The target was the small subunit of exodeoxyribonuclease VII from Helicobacter, modelled with this sequence: MNEKKEEKKDFETLVELSKKALDHLNNQNLSLKESMQIYKQGLQYLNEAQKLLEEAKLEYEILNSNQE

The starting design was a minibinder of 93 residues: PSEKELQRLASEVRLLIADMTARFYIKYGMFSPEQMRELKAAKKAGSARAYRKVKKEAREEHPEKAYAILGPHGKEFEAEEKAEDAEEEAEEN

Here is the predicted structure of the unmutated complex.
Amino acid sequence: MNEKKEEKKDFETLVELSKKALDHLNNQNLSLKESMQIYKQGLQYLNEAQKLLEEAKLEYEILNSNQE
Amino acid sequence: PSEKELQRLASEVRLLIADMTARFYIKYGMFSPEQMRELKAAKKAGSARAYRKVKKEAREEHPEKAYAILGPHGKEFEAEEKAEDAEEEAEEN
């Protein structure tokens, strides 16, 4: 059963979605408005992915210092 | 994952962000042909700093156009540039 929470996506998923947005922006049939929406969405995915990496790095450092 | 792998992934994400913002400039003709060549070289080298330099030059040449195009996202764009500046400064030290 899937619980619907406003949970963040996996890092790999966020990067994949951002790469799809980037590929979509290369589409020459997009209007200015459509391009802006895709750009904003892709940037949001990437910013979230960056935060996940910072969280993972912090967790990694905590585990390394919690050896006792 | 190792600390080195986390740093490599973070660099990849930074480059994707830089490429995404540059794509917007490309679509609206913000870059000269020379700046377009510089962007291609920056992408090939994987240098977010080089992307930032070219984007800054374009913004300085057309500040009203850049504001009109990036206005809703301008604060996020500036925040990413400041983060890149701080990261590059740390690497030099």

The site was a long, largely hydrophobic surface formed by the target's helices. Target residues F11, L53 and Y60 lay toward one end, L22, Y39, L43 and L46 in the middle, and L32 and M36 at the other end, with polar residues such as K19, N26 and Q50 among them. The binder laid its first helix along this surface.

All structures and outcomes were computed rather than measured, and each change in binding reflects how a structure prediction model rated the interface. Every variant was made from, and compared with, the best design up to that point, here called the parent sequence. All substitutions were in the binder.

The substitution L9A left predicted binding about the same. L9, in the first helix, rested against target F11 and L53, and alanine still reached both. The rest of the leucine side chain therefore seemed to add little, and the parent sequence was retained.

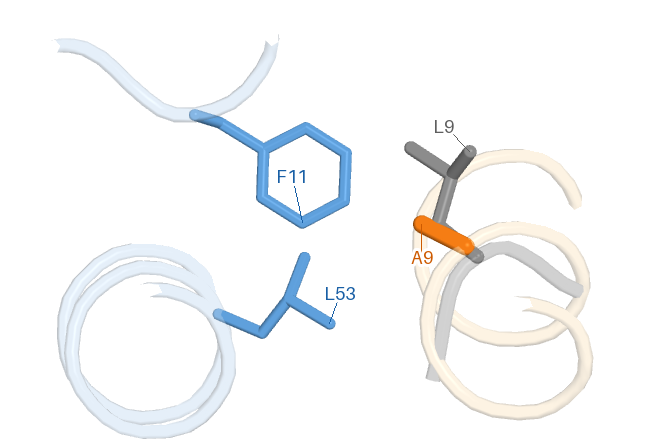
L9A beside target F11 and L53, with the old side chain in gray, the new one in orange and target residues in blue. Each close-up shows one of several predicted models, with close polar atoms joined by dashes; the discussion ignores those that don't recur across predictions.

With V13I, predicted affinity was essentially unchanged. One turn further along the helix, valine met target F11, L46 and Q50. Isoleucine kept only F11, while binder L6 gained a contact with target Y60. The extra carbon apparently redistributed the packing without net benefit, and it was not kept.

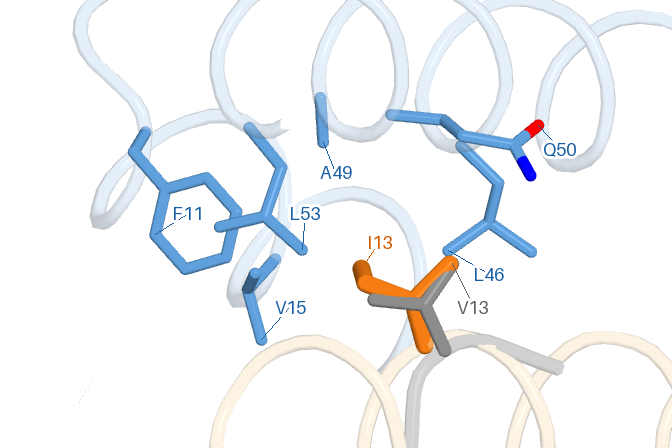
V13I among target F11, V15, L46, A49, Q50 and L53.

Y28P was predicted to impair binding and was discarded. The tyrosine, late in the first helix, had leaned on target L32, whereas the proline variant could not be placed reliably on the target. Proline lacks both the aromatic ring and the backbone amide hydrogen used in helical bonding, so lost packing or a distorted helix could have been responsible.

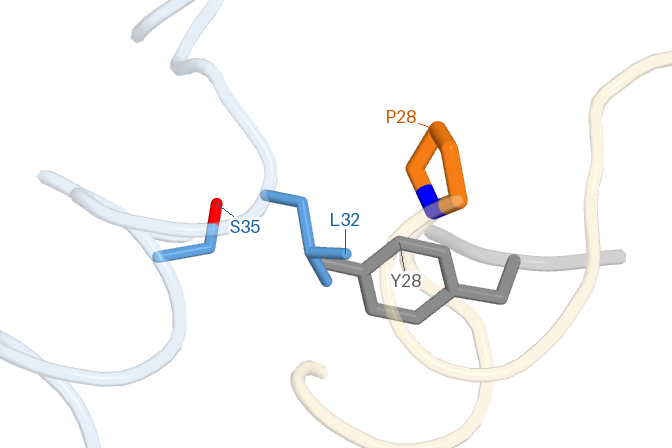
Y28P near target L32 and S35.

For the pair V13M and F24T, predicted binding was weaker, and neither was kept. In the parent sequence, V13 touched target F11, L46 and Q50, and F24 lay against target S35, M36 and Y39. The variant had no dependable bound arrangement. Threonine may have been too short and polar to replace the ring, but its effect could not be separated from that of the methionine.

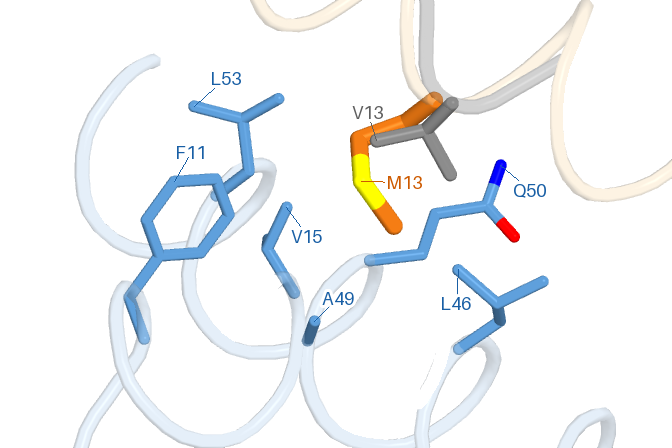
V13M with target F11, L46, Q50 and their neighbours.

D19M was predicted to boost binding greatly. Both the aspartate and the methionine, in the middle of the first helix, contacted target L22, so the difference probably lay in the chemistry of that contact. A carboxylate pressed against leucine gives up water without gaining a polar partner, whereas methionine offers a flexible nonpolar surface. This variant became the parent sequence.

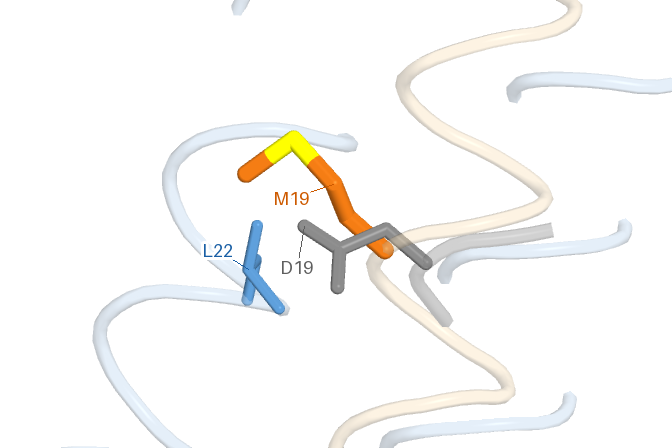
D19M next to target L22.

When I17K and L70H were introduced together, predicted affinity was higher, and both were carried forward. Lysine preserved the isoleucine's contacts with target L43 and L46 and added hydrogen bonds to target N47 and Q50. A hydrocarbon stem with a polar tip suits such a border between nonpolar and polar surface. Position 70, in the fourth helix, only grazed the target, at L32 and M36 before and at Y39 afterward.

Other contacts shifted too. Binder M20 gained target S18, for example, while binder H73 and F77 lost their packing and binder E76 lost a salt bridge to target K40. The lysine's hydrogen bonds offered a plausible explanation for the gain, but neither substitution was tested alone.

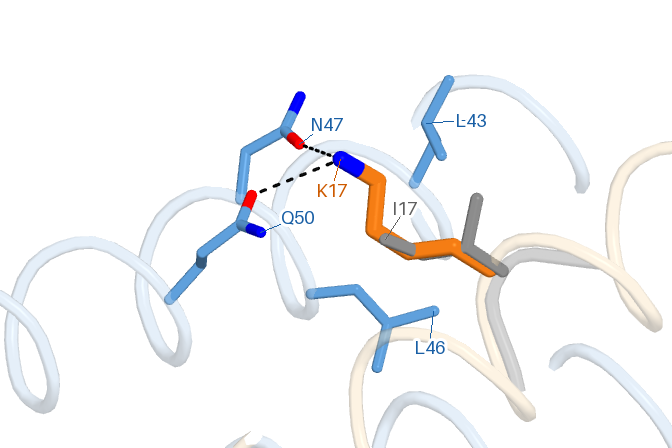
I17K with target L43, L46, N47 and Q50.

P1F made no appreciable difference to predicted binding and was not adopted. At the binder's amino terminus, proline and phenylalanine alike only brushed target Y60. A larger hydrophobic group presumably had little to offer so far out on the edge.

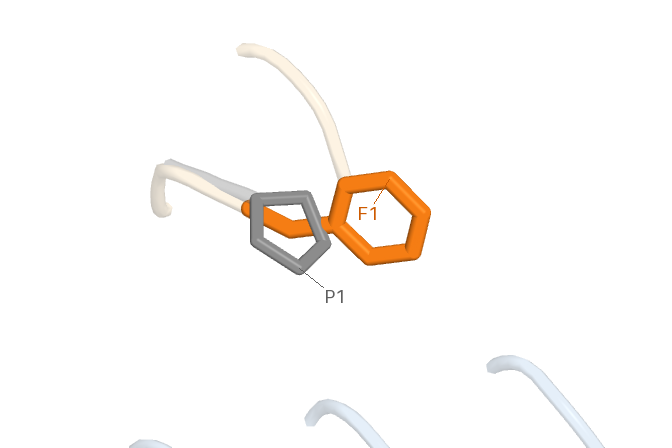
P1F, with no target residue close enough to be drawn.

F24M was predicted to improve binding, and it entered the parent sequence. Methionine held the same target residues as the ring had, S35, M36 and Y39. Around it, binder Y28 gained target M36, and binder I69 in the fourth helix gained target M36 and Y39. The slimmer, more flexible side chain may have let these neighbours settle closer while keeping the patch nonpolar.

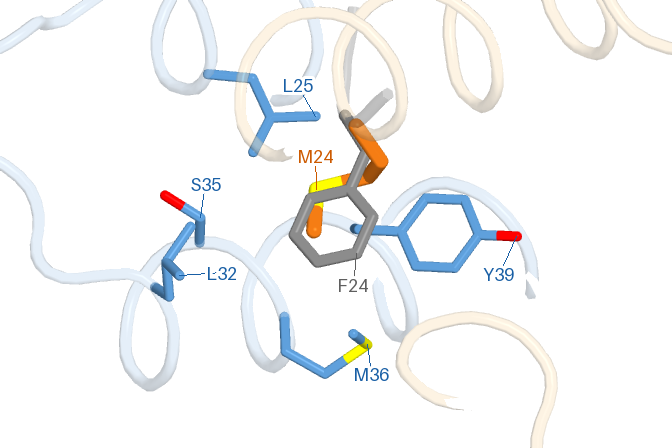
F24M among target L25, L32, S35, M36 and Y39.

After R23A, predicted affinity stayed about level, and the parent sequence stood. The arginine, in the first helix, had touched target L25 and N26 and formed a hydrogen bond to N26. Alanine retained only L25. Nearby, binder M20 gained target A21, and target L43 exchanged binder K17 for M20 and T21. Either the hydrogen bond was worth little or the repacking made up for it.

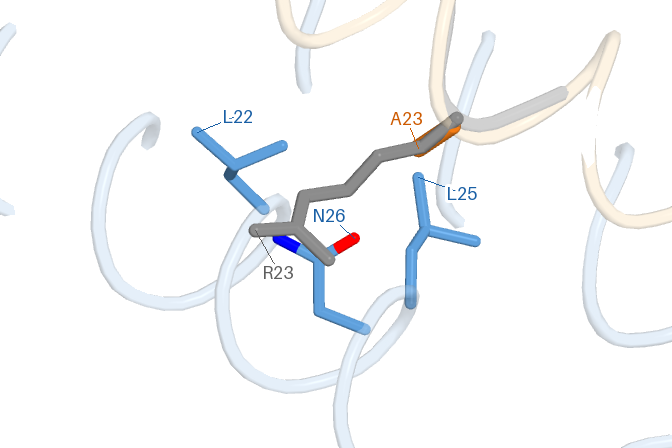
R23A beside target L22, L25 and N26.

V13I, tried again in the updated parent sequence, had no clear effect on predicted binding. This time isoleucine kept target F11 and L46 and lost Q50, while binder M20 and T21 gained contact with target L43. The two branched aliphatic residues appeared interchangeable here, and valine stayed.

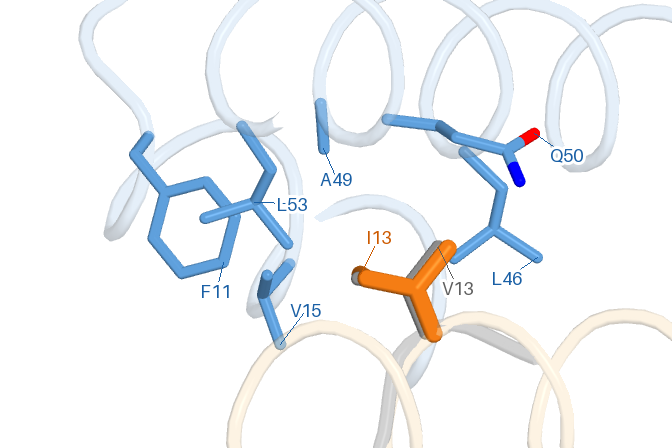
V13I in the updated parent sequence, with target F11, L46, Q50 and their neighbours.

Combining E12L with M20N was predicted to diminish binding sharply, and the variant was dropped. E12 had formed a salt bridge with target K19, and M20 had reached into the centre of the site among target S18, L22, L25, Y39 and G42. No trustworthy complex emerged for the variant. A short polar amide would be expected to fit that largely nonpolar hollow poorly, although removing the salt bridge may also have contributed.

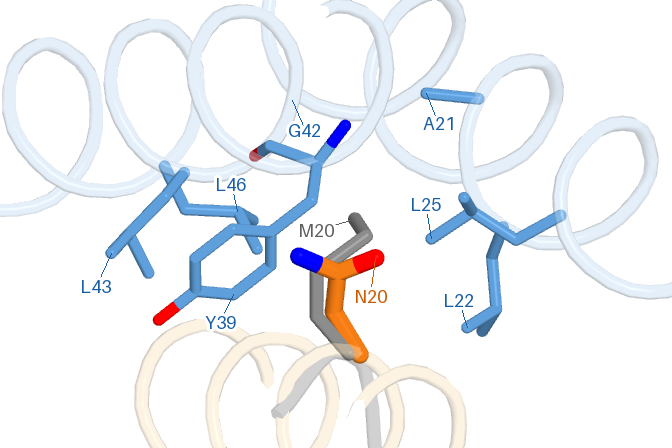
M20N, with the variant laid onto the earlier design's pose, among target residues including L22, L25, Y39 and G42.

With I69W, predicted binding was much weaker, so isoleucine was retained. It had rested on target M36 and Y39, whereas tryptophan found no consistent partner on the target. The losses extended to the first helix, where binder M20 left target S18 and binder K27 lost both its packing and its backbone hydrogen bond with target L25. The bulky indole probably could not fit where isoleucine had been and altered how the binder sat.

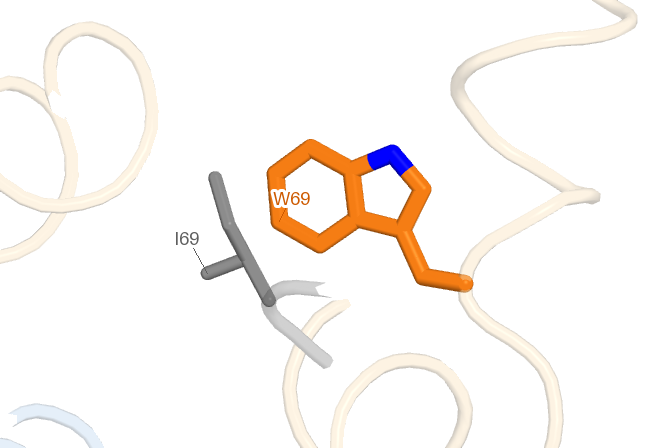
I69W, with the old binder laid onto the new pose and no target residue near enough to be drawn.

The variant carrying V13N and A68Y had lower predicted affinity and was set aside. Asparagine traded the valine's packing against target F11, L46 and Q50 for a hydrogen bond to the backbone of L46. Position 68, in the fourth helix, skimmed target M36 with either side chain. Binder E87 also moved away from the like charge of target E54. Lost nonpolar packing was a reasonable explanation for the decline, but a cost from the tyrosine could not be excluded.

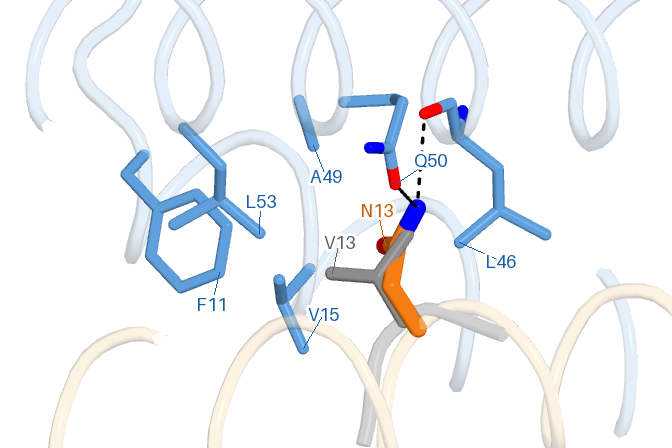
V13N surrounded by target F11, V15, L46, A49, Q50 and L53.

M20L was predicted neither to improve nor to impair binding, and methionine remained. Leucine kept target L22, L25, Y39 and G42 and exchanged S18 for L43, while binder M24 gained target L25. This central hollow seemed to accept a nonpolar side chain of similar size, whether straight or branched.

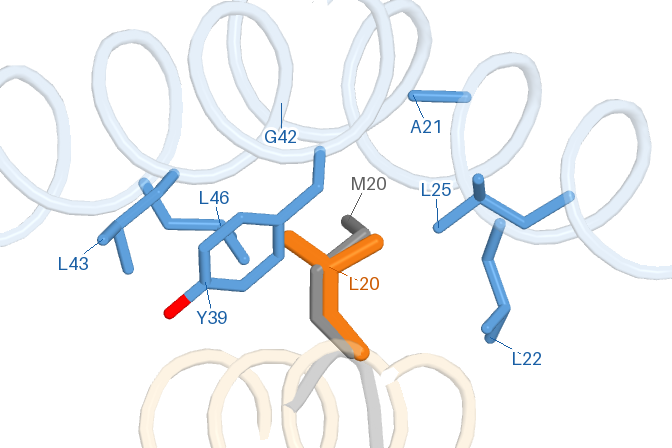
M20L among target residues including L22, L25, Y39, G42 and L43.

Together, K17T and M24N gave far lower predicted affinity and were rejected. Threonine lacked the lysine's hydrogen bonds to target N47 and Q50 and scarcely reached L43 and L46. Asparagine made only glancing contact with target L32, S35 and M36, where methionine had held S35, M36 and Y39. Binder V13 and M20 also lost some packing, and new hydrogen bonds from binder E3 and K27 did not compensate. Shortening both side chains apparently loosened much of the helix from the target, though the share of each was unknown.

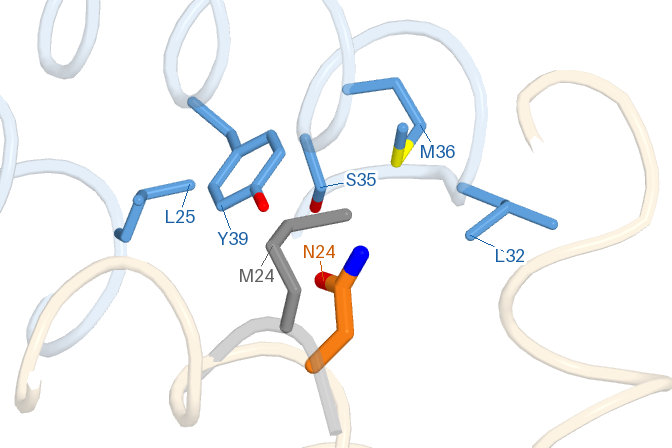
M24N with target L25, L32, S35, M36 and Y39.

E80S left predicted binding much as it was and was not carried forward. Neither glutamate nor serine at this position in the fifth helix engaged the target consistently, which fitted the outcome. A new hydrogen bond between binder E84 and target Q50 brought no evident advantage.

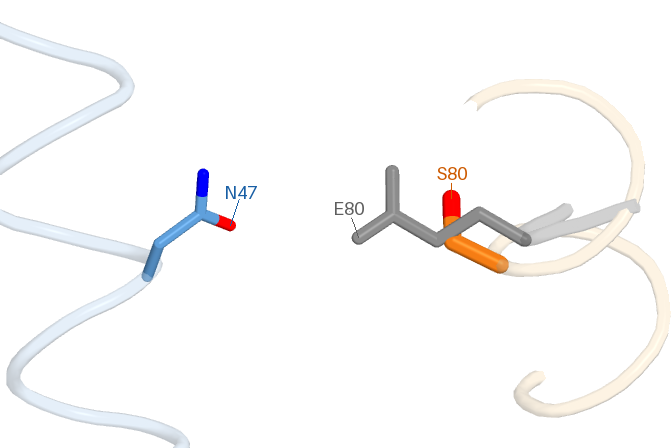
E80S shown with target N47.

For L16E paired with R23A, predicted affinity was comparable to that of the parent sequence, which was kept. Glutamate lay against target K19 and L46 as leucine had, perhaps tolerated because its methylene groups could pack while its charge stayed near the lysine. Alanine again kept target L25 and gave up N26, and binder I69 lost its contact with target M36.

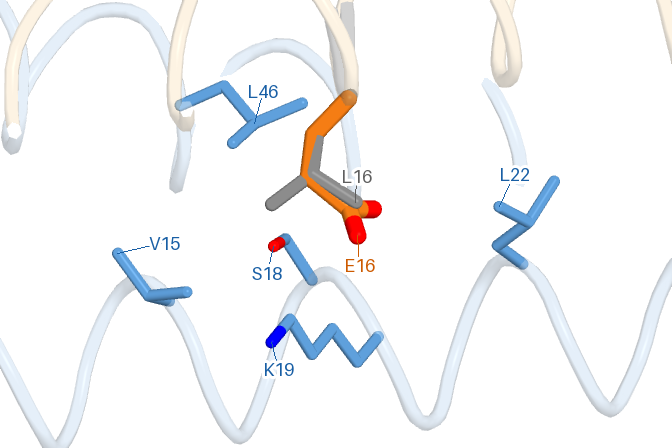
L16E beside target V15, S18, K19, L22 and L46.

The charge reversal E3K produced no clear change in predicted binding and was not retained. Near the start of the first helix, both side chains rested against target Y60, suggesting a contact indifferent to the sign of the charge. Elsewhere, binder R14 came close to the like charge of target K57, and binder M20 gained target L43.

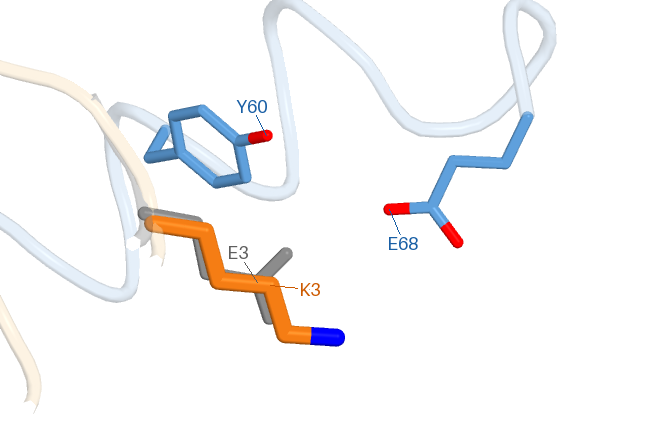
E3K near target Y60 and E68.

The best design overall carried I17K, D19M, F24M and L70H, and its predicted binding was much stronger than that of the starting design, with a confidently modelled interface. Its sequence was: PSEKELQRLASEVRLLKAMMTARMYIKYGMFSPEQMRELKAAKKAGSARAYRKVKKEAREEHPEKAYAIHGPHGKEFEAEEKAEDAEEEAEEN

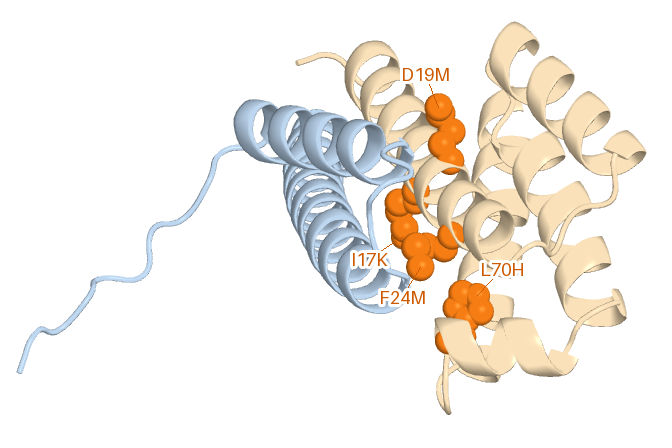
The whole final complex, with the target in pale blue, the binder in pale orange and the side chains that differ from the start as orange spheres.

Against this target, the predictions favored a long helix with a nonpolar core at binder positions 13, 19, 20 and 24. The clearest preferences were for methionine over aspartate at 19, against target L22, and for methionine over phenylalanine at 24, against target M36 and Y39. Valine or isoleucine served at 13, and methionine or leucine at 20. Lysine at 17, which spanned the target's nonpolar L43 and L46 and polar N47 and Q50, was favored in company with histidine at 70. Binder Y28 and I69 completed the packing around target L32, M36 and Y39, while binder positions 1, 3, 9, 16, 23 and 80 tolerated the substitutions tried.

The predictions argued against proline at binder position 28 and a residue as bulky as tryptophan at 69. They also disfavored variants with short polar side chains at 13, 17, 20 or 24, although that evidence came entirely from paired substitutions.